The target is phycocyanin alpha-subunit phycocyanobilin lyase from the Terrabacteria group, possibly a single domain of it: MTVQILIQSVEKADSAASLFKAVSALAQANSVEAIPTLITVLGYNNPGAAVAAVDGLTQLGEPAVIPLLEQLDGYNYGARAWAIRALSGIGDPRGLEVLLESAGSDFALSVRRAATRGLGNIHWDKLPFEQLADAQFETFKILQKTVEDPEWIVRYAGVFGLEGLAIAIQKTQPEWLNKIQEQLQQLANIDEVLAVRARAKWAIQKIKNY

The starting design is a 68-residue minibinder: NGEVSPAAQVVLRALDETDDSDAMSFAVARDLQRILKKVDERDATGDPGVDMTPEEVEAEIRAIIAKL

Predicted structure:
Amino acid sequence: MTVQILIQSVEKADSAASLFKAVSALAQANSVEAIPTLITVLGYNNPGAAVAAVDGLTQLGEPAVIPLLEQLDGYNYGARAWAIRALSGIGDPRGLEVLLESAGSDFALSVRRAATRGLGNIHWDKLPFEQLADAQFETFKILQKTVEDPEWIVRYAGVFGLEGLAIAIQKTQPEWLNKIQEQLQQLANIDEVLAVRARAKWAIQKIKNY
Amino acid sequence: NGEVSPAAQVVLRALDETDDSDAMSFAVARDLQRILKKVDERDATGDPGVDMTPEEVEAEIRAIIAKL
């Protein structure tokens, strides 16, 4: 079945279920030709189809990065949150500046949560060496802000992000690693939400075992 | 102690993977927090016979998702 037939199935879908099935089939084709259609799906207000589209865009990886960044100029908050989730799943450092800004200052908690989680998934090996330490330090600063967010689910994502950064810097920035572990220990002891405390404890265990 | 039990890890893994869609994601997250509290309370008894297993936690999570 050609990719154009799969794209037409998405365009012709007339129910939430048929849209989900068509988008899932298109995403599984693993074709860069699907990228514009998968990105358009993010704005359709269909969470099932959006998840399938995000999975497809994440699997395609690098070719999806620039098209996704262009989506962020839109006014659709639903599509913005899904696009940030796809960028977070891809982990390409070209998305880092957008993720840092979104995690630190976006009005919508769903955007702050998605961007914060993405900061834990950055493929640092794709960043030029001379930029690495500064980029990781900016990521550390923003993650410190996110673990103080008023929304517990954003603080939870901040703990996830701190774990990912700690693993990435484990051999290169021992002083920053120590500060991250101290902050995780504070969260494990003090945060008022059980899920945040438990996630911090788990992060500490995983960092030790790495 | 400070270690997270295998049953609690199942809940945390599910929370890590929860969709970022607005209302539905938060409803699932709230339900997952309730399961985590149950696991934590049983772990705190110190009696392994009352601990929840990872399989029991997975079944409760599947039940939440099936209601969506």

The target site is mostly helical. It includes arginines (R85, R113, R117, R199) and nonpolar or aromatic residues (W152, I153, Y156, L194, A195, A198, W202). The binder faces it with two helices and their adjoining loops. All structures and binding outcomes here are computed, and none is measured. Each candidate is compared with the current lead, initially the starting design.

Problem: Binder loop residue D19 grazes target V51 and R113. If we introduce D19T, should we expect the binder to improve?

Solution: No, expect no meaningful change. Threonine still brushes target R113, and the negative charge appears dispensable here.

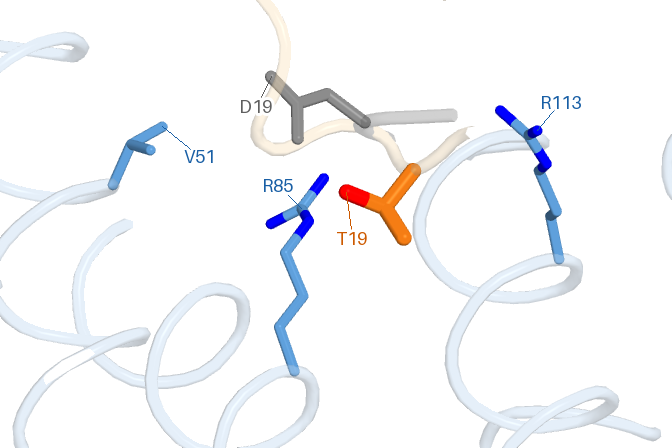
D19T is shown near target V51, R85 and R113, with the old side chain gray, the new one orange and target residues blue. Here and below, any dashes link polar atoms that lie close in one sampled model; the text goes by what most predictions agree on, which may be fewer bonds.

Problem: G2, in the binder's opening loop, only just reaches target K201. Is G2W predicted to be better, worse or a tie?

Solution: A tie. Tryptophan rests against target K201, but covering a flexible lysine probably adds little.

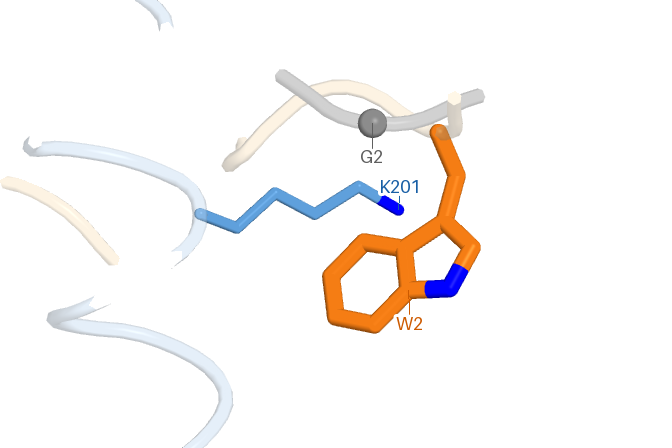
G2W is shown beside target K201.

Problem: S25, on binder helix 2, hydrogen-bonds to target R113. Would S25Q strengthen the binder's grip?

Solution: No, predicted binding stays roughly where it was. Glutamine keeps the bond and lies against the arginine. Elsewhere, binder D22 gains a hydrogen bond to target S110, while binder D20 loses its salt bridges, so gains and losses may cancel.

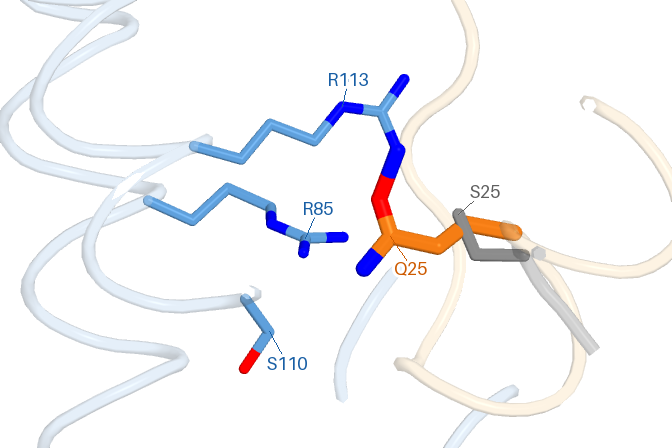
S25Q is shown with target R85, S110 and R113.

Problem: Binder loop residue D20 leans on target R85 and forms salt bridges with it and R113. Hypothetically, would D20Q make binding worse or better?

Solution: Far worse, by prediction. The candidate cannot be placed reliably on the target, so its contacts are unknown. Losing charge beside arginines may contribute, but S25Q sheds the same salt bridges without penalty, so they cannot be the whole explanation.

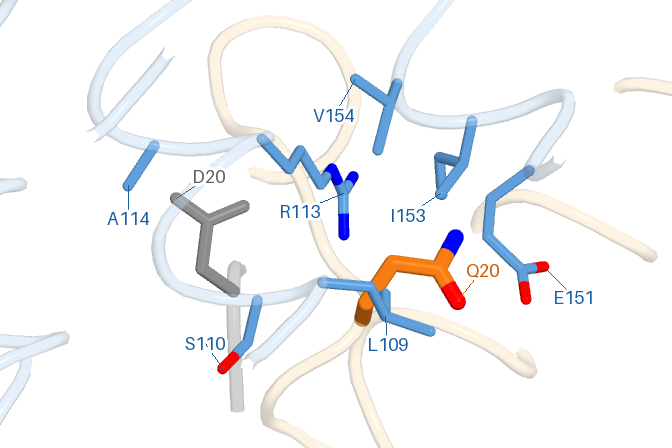
D20Q is overlaid on the earlier design's pose, near target S110, R113, A114 and I153.

Problem: Q33, on binder helix 2, sits against target W152 and A195 and hydrogen-bonds to the latter's backbone. Before ordering Q33A, should we expect it to bind better or worse than the current lead?

Solution: Neither, the prediction is about the same. Alanine merely skims target W152, which suggests that the glutamine's hydrogen bond is not essential.

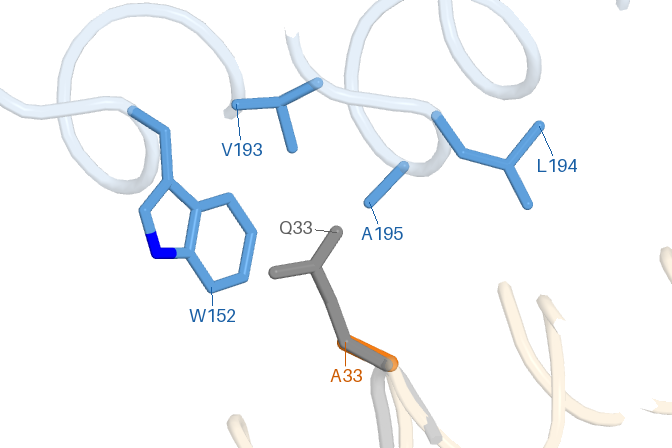
Q33A is shown with target W152, V193, L194 and A195.

Problem: K37, on binder helix 2, lightly contacts target L194. Should we expect K37E to improve the binder?

Solution: No, expect little difference. Glutamate settles against target L194. Either side chain can offer its carbon stem to a leucine, which may explain the indifference to charge.

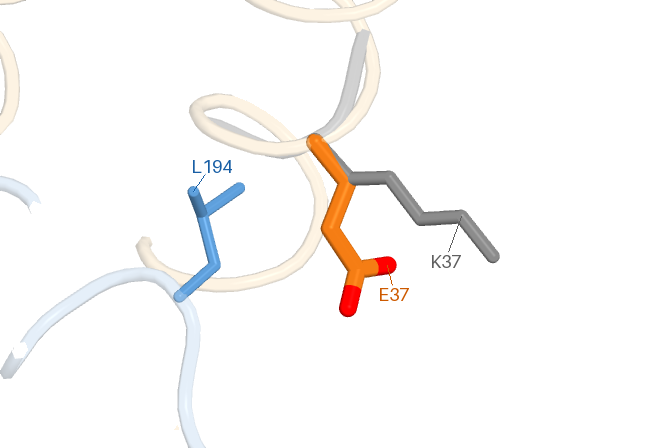
K37E is shown beside target L194.

Problem: Binder Q33 still meets target W152 and bonds to the A195 backbone. Does Q33L rate as better, worse or a tie?

Solution: Worse, in the model. Leucine retains only target W152, and binder D20 loses hold of target R85. Since alanine also gives up the hydrogen bond without harm, leucine's branched shape may be the difficulty, though the contacts do not settle this.

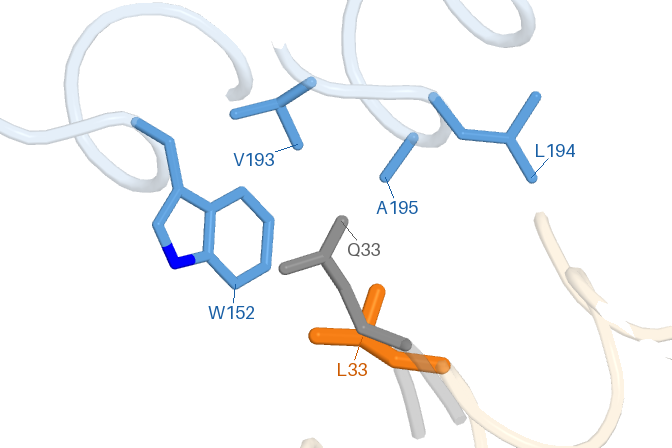
Q33L is shown with target W152, V193, L194 and A195.

Problem: D40, on binder helix 2, lies against target L194. Would D40L tighten the grip?

Solution: Yes, predicted binding strengthens. Leucine meets the same target residue, which also gains contact with binder K37 and loses it with L36. A nonpolar partner probably suits target L194 better than a carboxylate that prefers water. The gain comes despite binder D20 parting from target R85, and D40L joins the current lead.

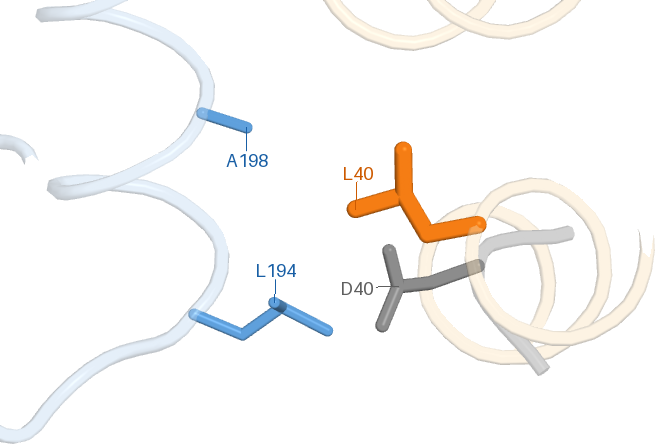
D40L is shown with target L194 and A198.

Problem: V4, in the binder's opening loop, nestles against target K201 and W202, and its backbone hydrogen-bonds to target Q205. Would V4A make binding worse or better?

Solution: Worse, as computed. Alanine preserves the tryptophan contact and the backbone bond but no longer reaches target K201. Valine's extra methyl groups probably help seat this loop.

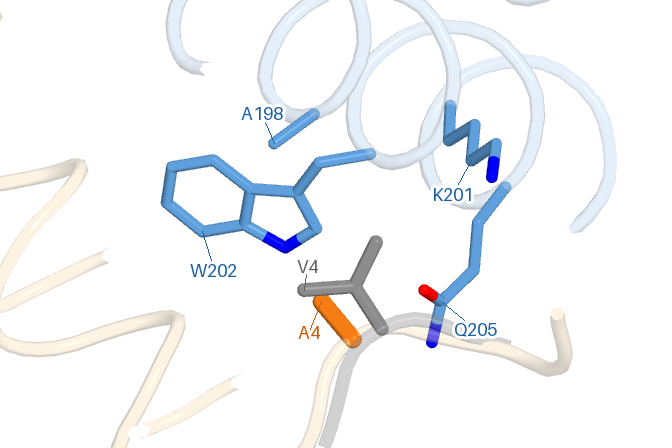
V4A is shown with target A198, K201, W202 and Q205.

Problem: In the current lead, binder D20 rests on target R113 without a salt bridge. If we order D20Y, will it bind better or worse?

Solution: Better; predicted binding improves. Tyrosine spans target R113 and I153. Nearby, the binder's D16 backbone bonds to target R113, its E17 forms a salt bridge with target R117, and its S21 meets target W82. A broad ring may brace this loop against arginine and nonpolar surface in a way glutamine cannot, although D20Q is made on a different lead. D20Y is carried forward with D40L.

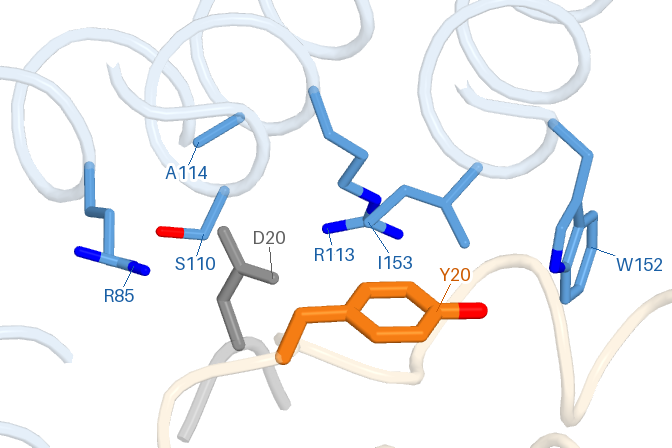
D20Y is shown among target R85, R113, W152 and I153.

Problem: L36, on binder helix 2, contacts target A195. If we introduce L36Y, should we expect an improvement?

Solution: No, expect a steep decline. Tyrosine lies on target L194 and A198 instead. New polar contacts appear elsewhere, but binder Y20 leaves target R113 and I153, and binder S21 leaves target W82. The larger ring probably shifts the binder enough to unseat that loop.

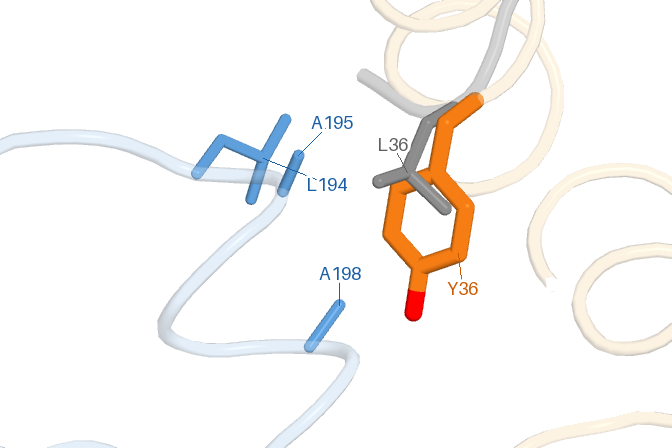
L36Y is shown with target L194, A195 and A198.

Problem: N1, at the binder's amino terminus, brushes target K201. Which label fits N1D: better, worse or tie?

Solution: A predicted tie. A backbone hydrogen bond forms with target K201, but a chain end may be too mobile to benefit much.

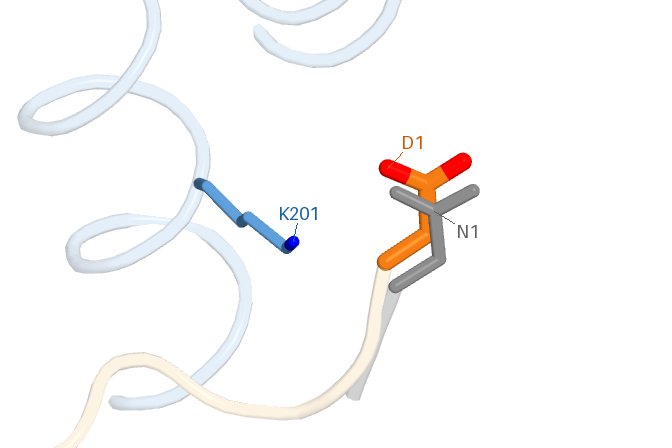
N1D is shown beside target K201.

Problem: D16, on binder helix 1, forms a salt bridge with target R199, hydrogen-bonds to target Y156 and lies against that ring and F160. Its backbone bonds to target R113 and R117. Would D16I strengthen the grip?

Solution: No, the modelled grip weakens. Isoleucine keeps the backbone bonds and touches target R117, Y156, A157 and F160, but the side-chain polar links vanish, as does binder E17's salt bridge. Extra nonpolar contact apparently cannot repay those losses.

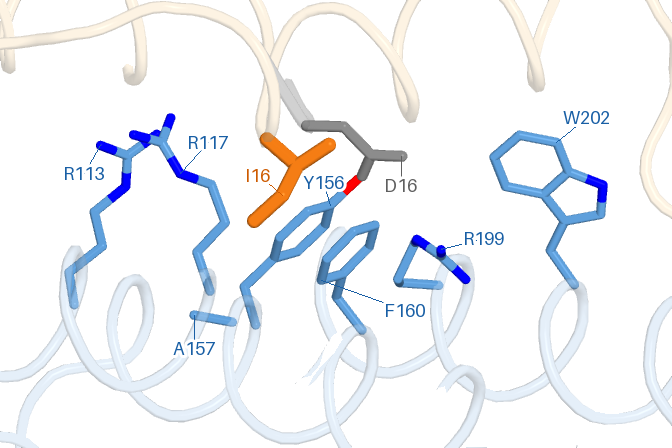
D16I is shown among target R117, Y156, A157, F160 and R199.

Problem: D16N puts a similarly sized amide in place of the binder carboxylate that engages target Y156 and R199. Hypothetically, is binding worse or better?

Solution: Worse, the model predicts. Asparagine keeps the backbone bonds and touches target R117 and F160, yet loses the links to Y156 and R199. Together with D16I, this suggests that the carboxylate itself matters.

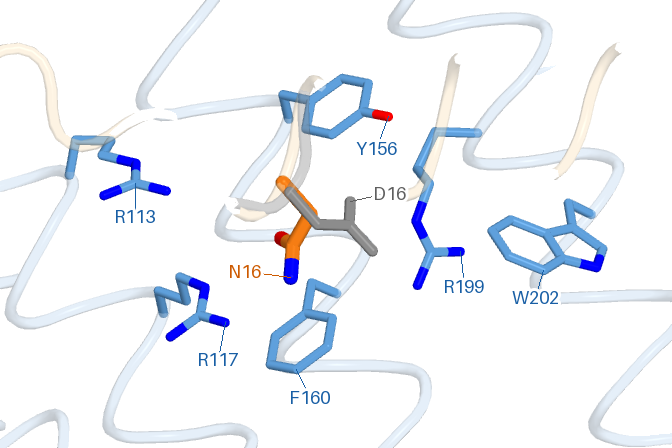
D16N is shown among target R117, Y156, F160 and R199.

Problem: Binder loop residue S21 sits against target W82. If we order S21Y, should it bind better or worse than the current lead?

Solution: Neither, expected binding is about the same. Tyrosine reaches target V51 as well as W82, so there seems to be room for bulk here but little reward.

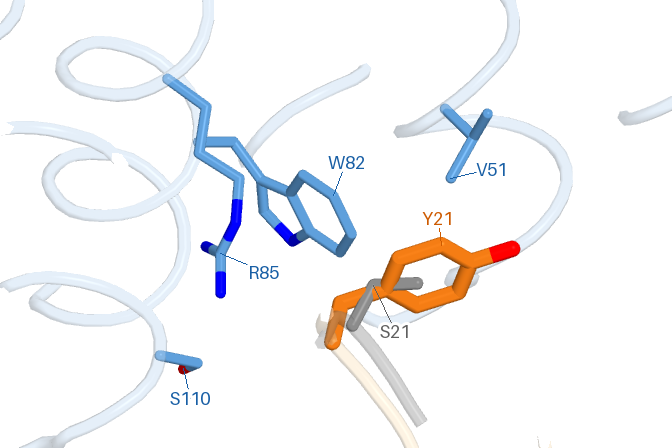
S21Y is shown with target V51, W82, R85 and S110.

Problem: E3, in the binder's opening loop, leans on target Q205. Should we expect E3S to improve the binder?

Solution: No, expect no real change. Serine makes only glancing contact with target Q205, suggesting that the longer side chain contributes little.

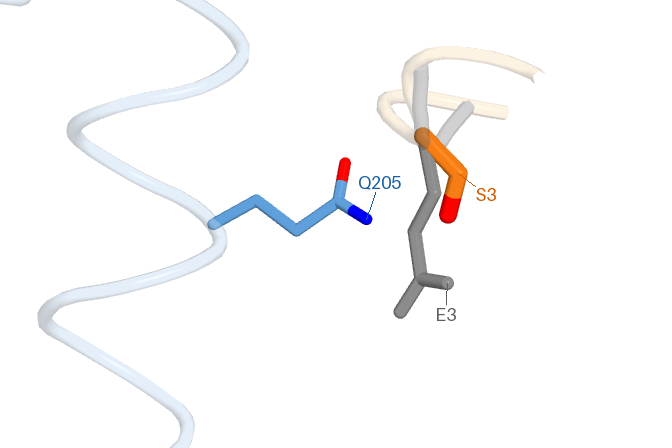
E3S is shown beside target Q205.

Problem: Binder loop residue T18 hydrogen-bonds through its backbone to target R113. Is T18V better, worse or a tie?

Solution: A tie, as computed. Valine just grazes target R113, which loses its backbone bonds to binder positions 16 and 18. Those bonds appear to carry little weight.

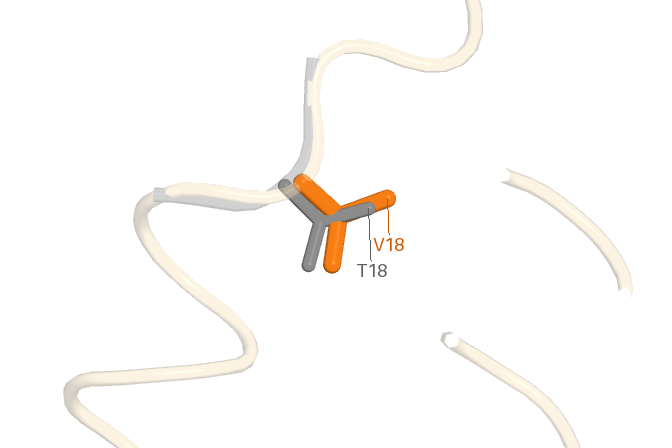
T18V is shown with no target residue near enough to draw.

The best design overall carries D40L+D20Y and is predicted to bind far better than the start, with a confidently modelled interface: NGEVSPAAQVVLRALDETDYSDAMSFAVARDLQRILKKVLERDATGDPGVDMTPEEVEAEIRAIIAKL

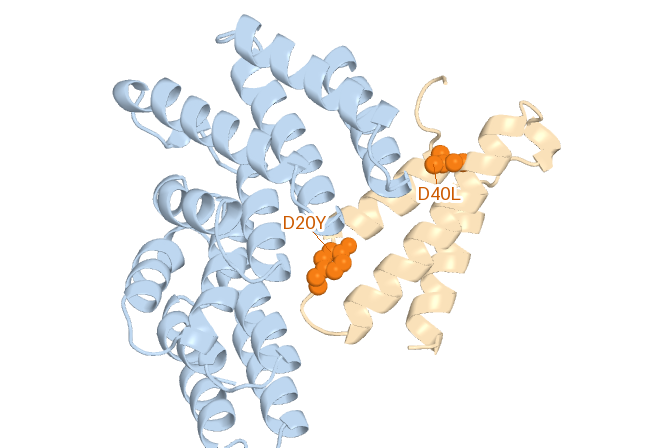
The final complex is shown with the target pale blue, the binder pale orange and the D40L+D20Y side chains as orange spheres.

What does this target want from a binder? The predictions favor leucine at binder position 40 against target L194, and tyrosine at position 20 across target R113 and I153. They also favor keeping aspartate at position 16 for target R199 and Y156, and valine at position 4 against target K201 and W202. Binder L12 lies among target Y156, A198, R199 and W202, and binder F26 meets target L109 and I153, but no swap tests their importance.

The predictions argue against removing the binder's charge at 16, trimming position 4 to alanine, or placing glutamine at 20, leucine at 33 or a bulky tyrosine at 36. The swaps tried at binder positions 1, 2, 3, 18, 19, 21, 25 and 37 make little difference. Added contact alone is therefore a poor guide, and the favored side chains are those that suit the local chemistry without dislodging the rest of the interface.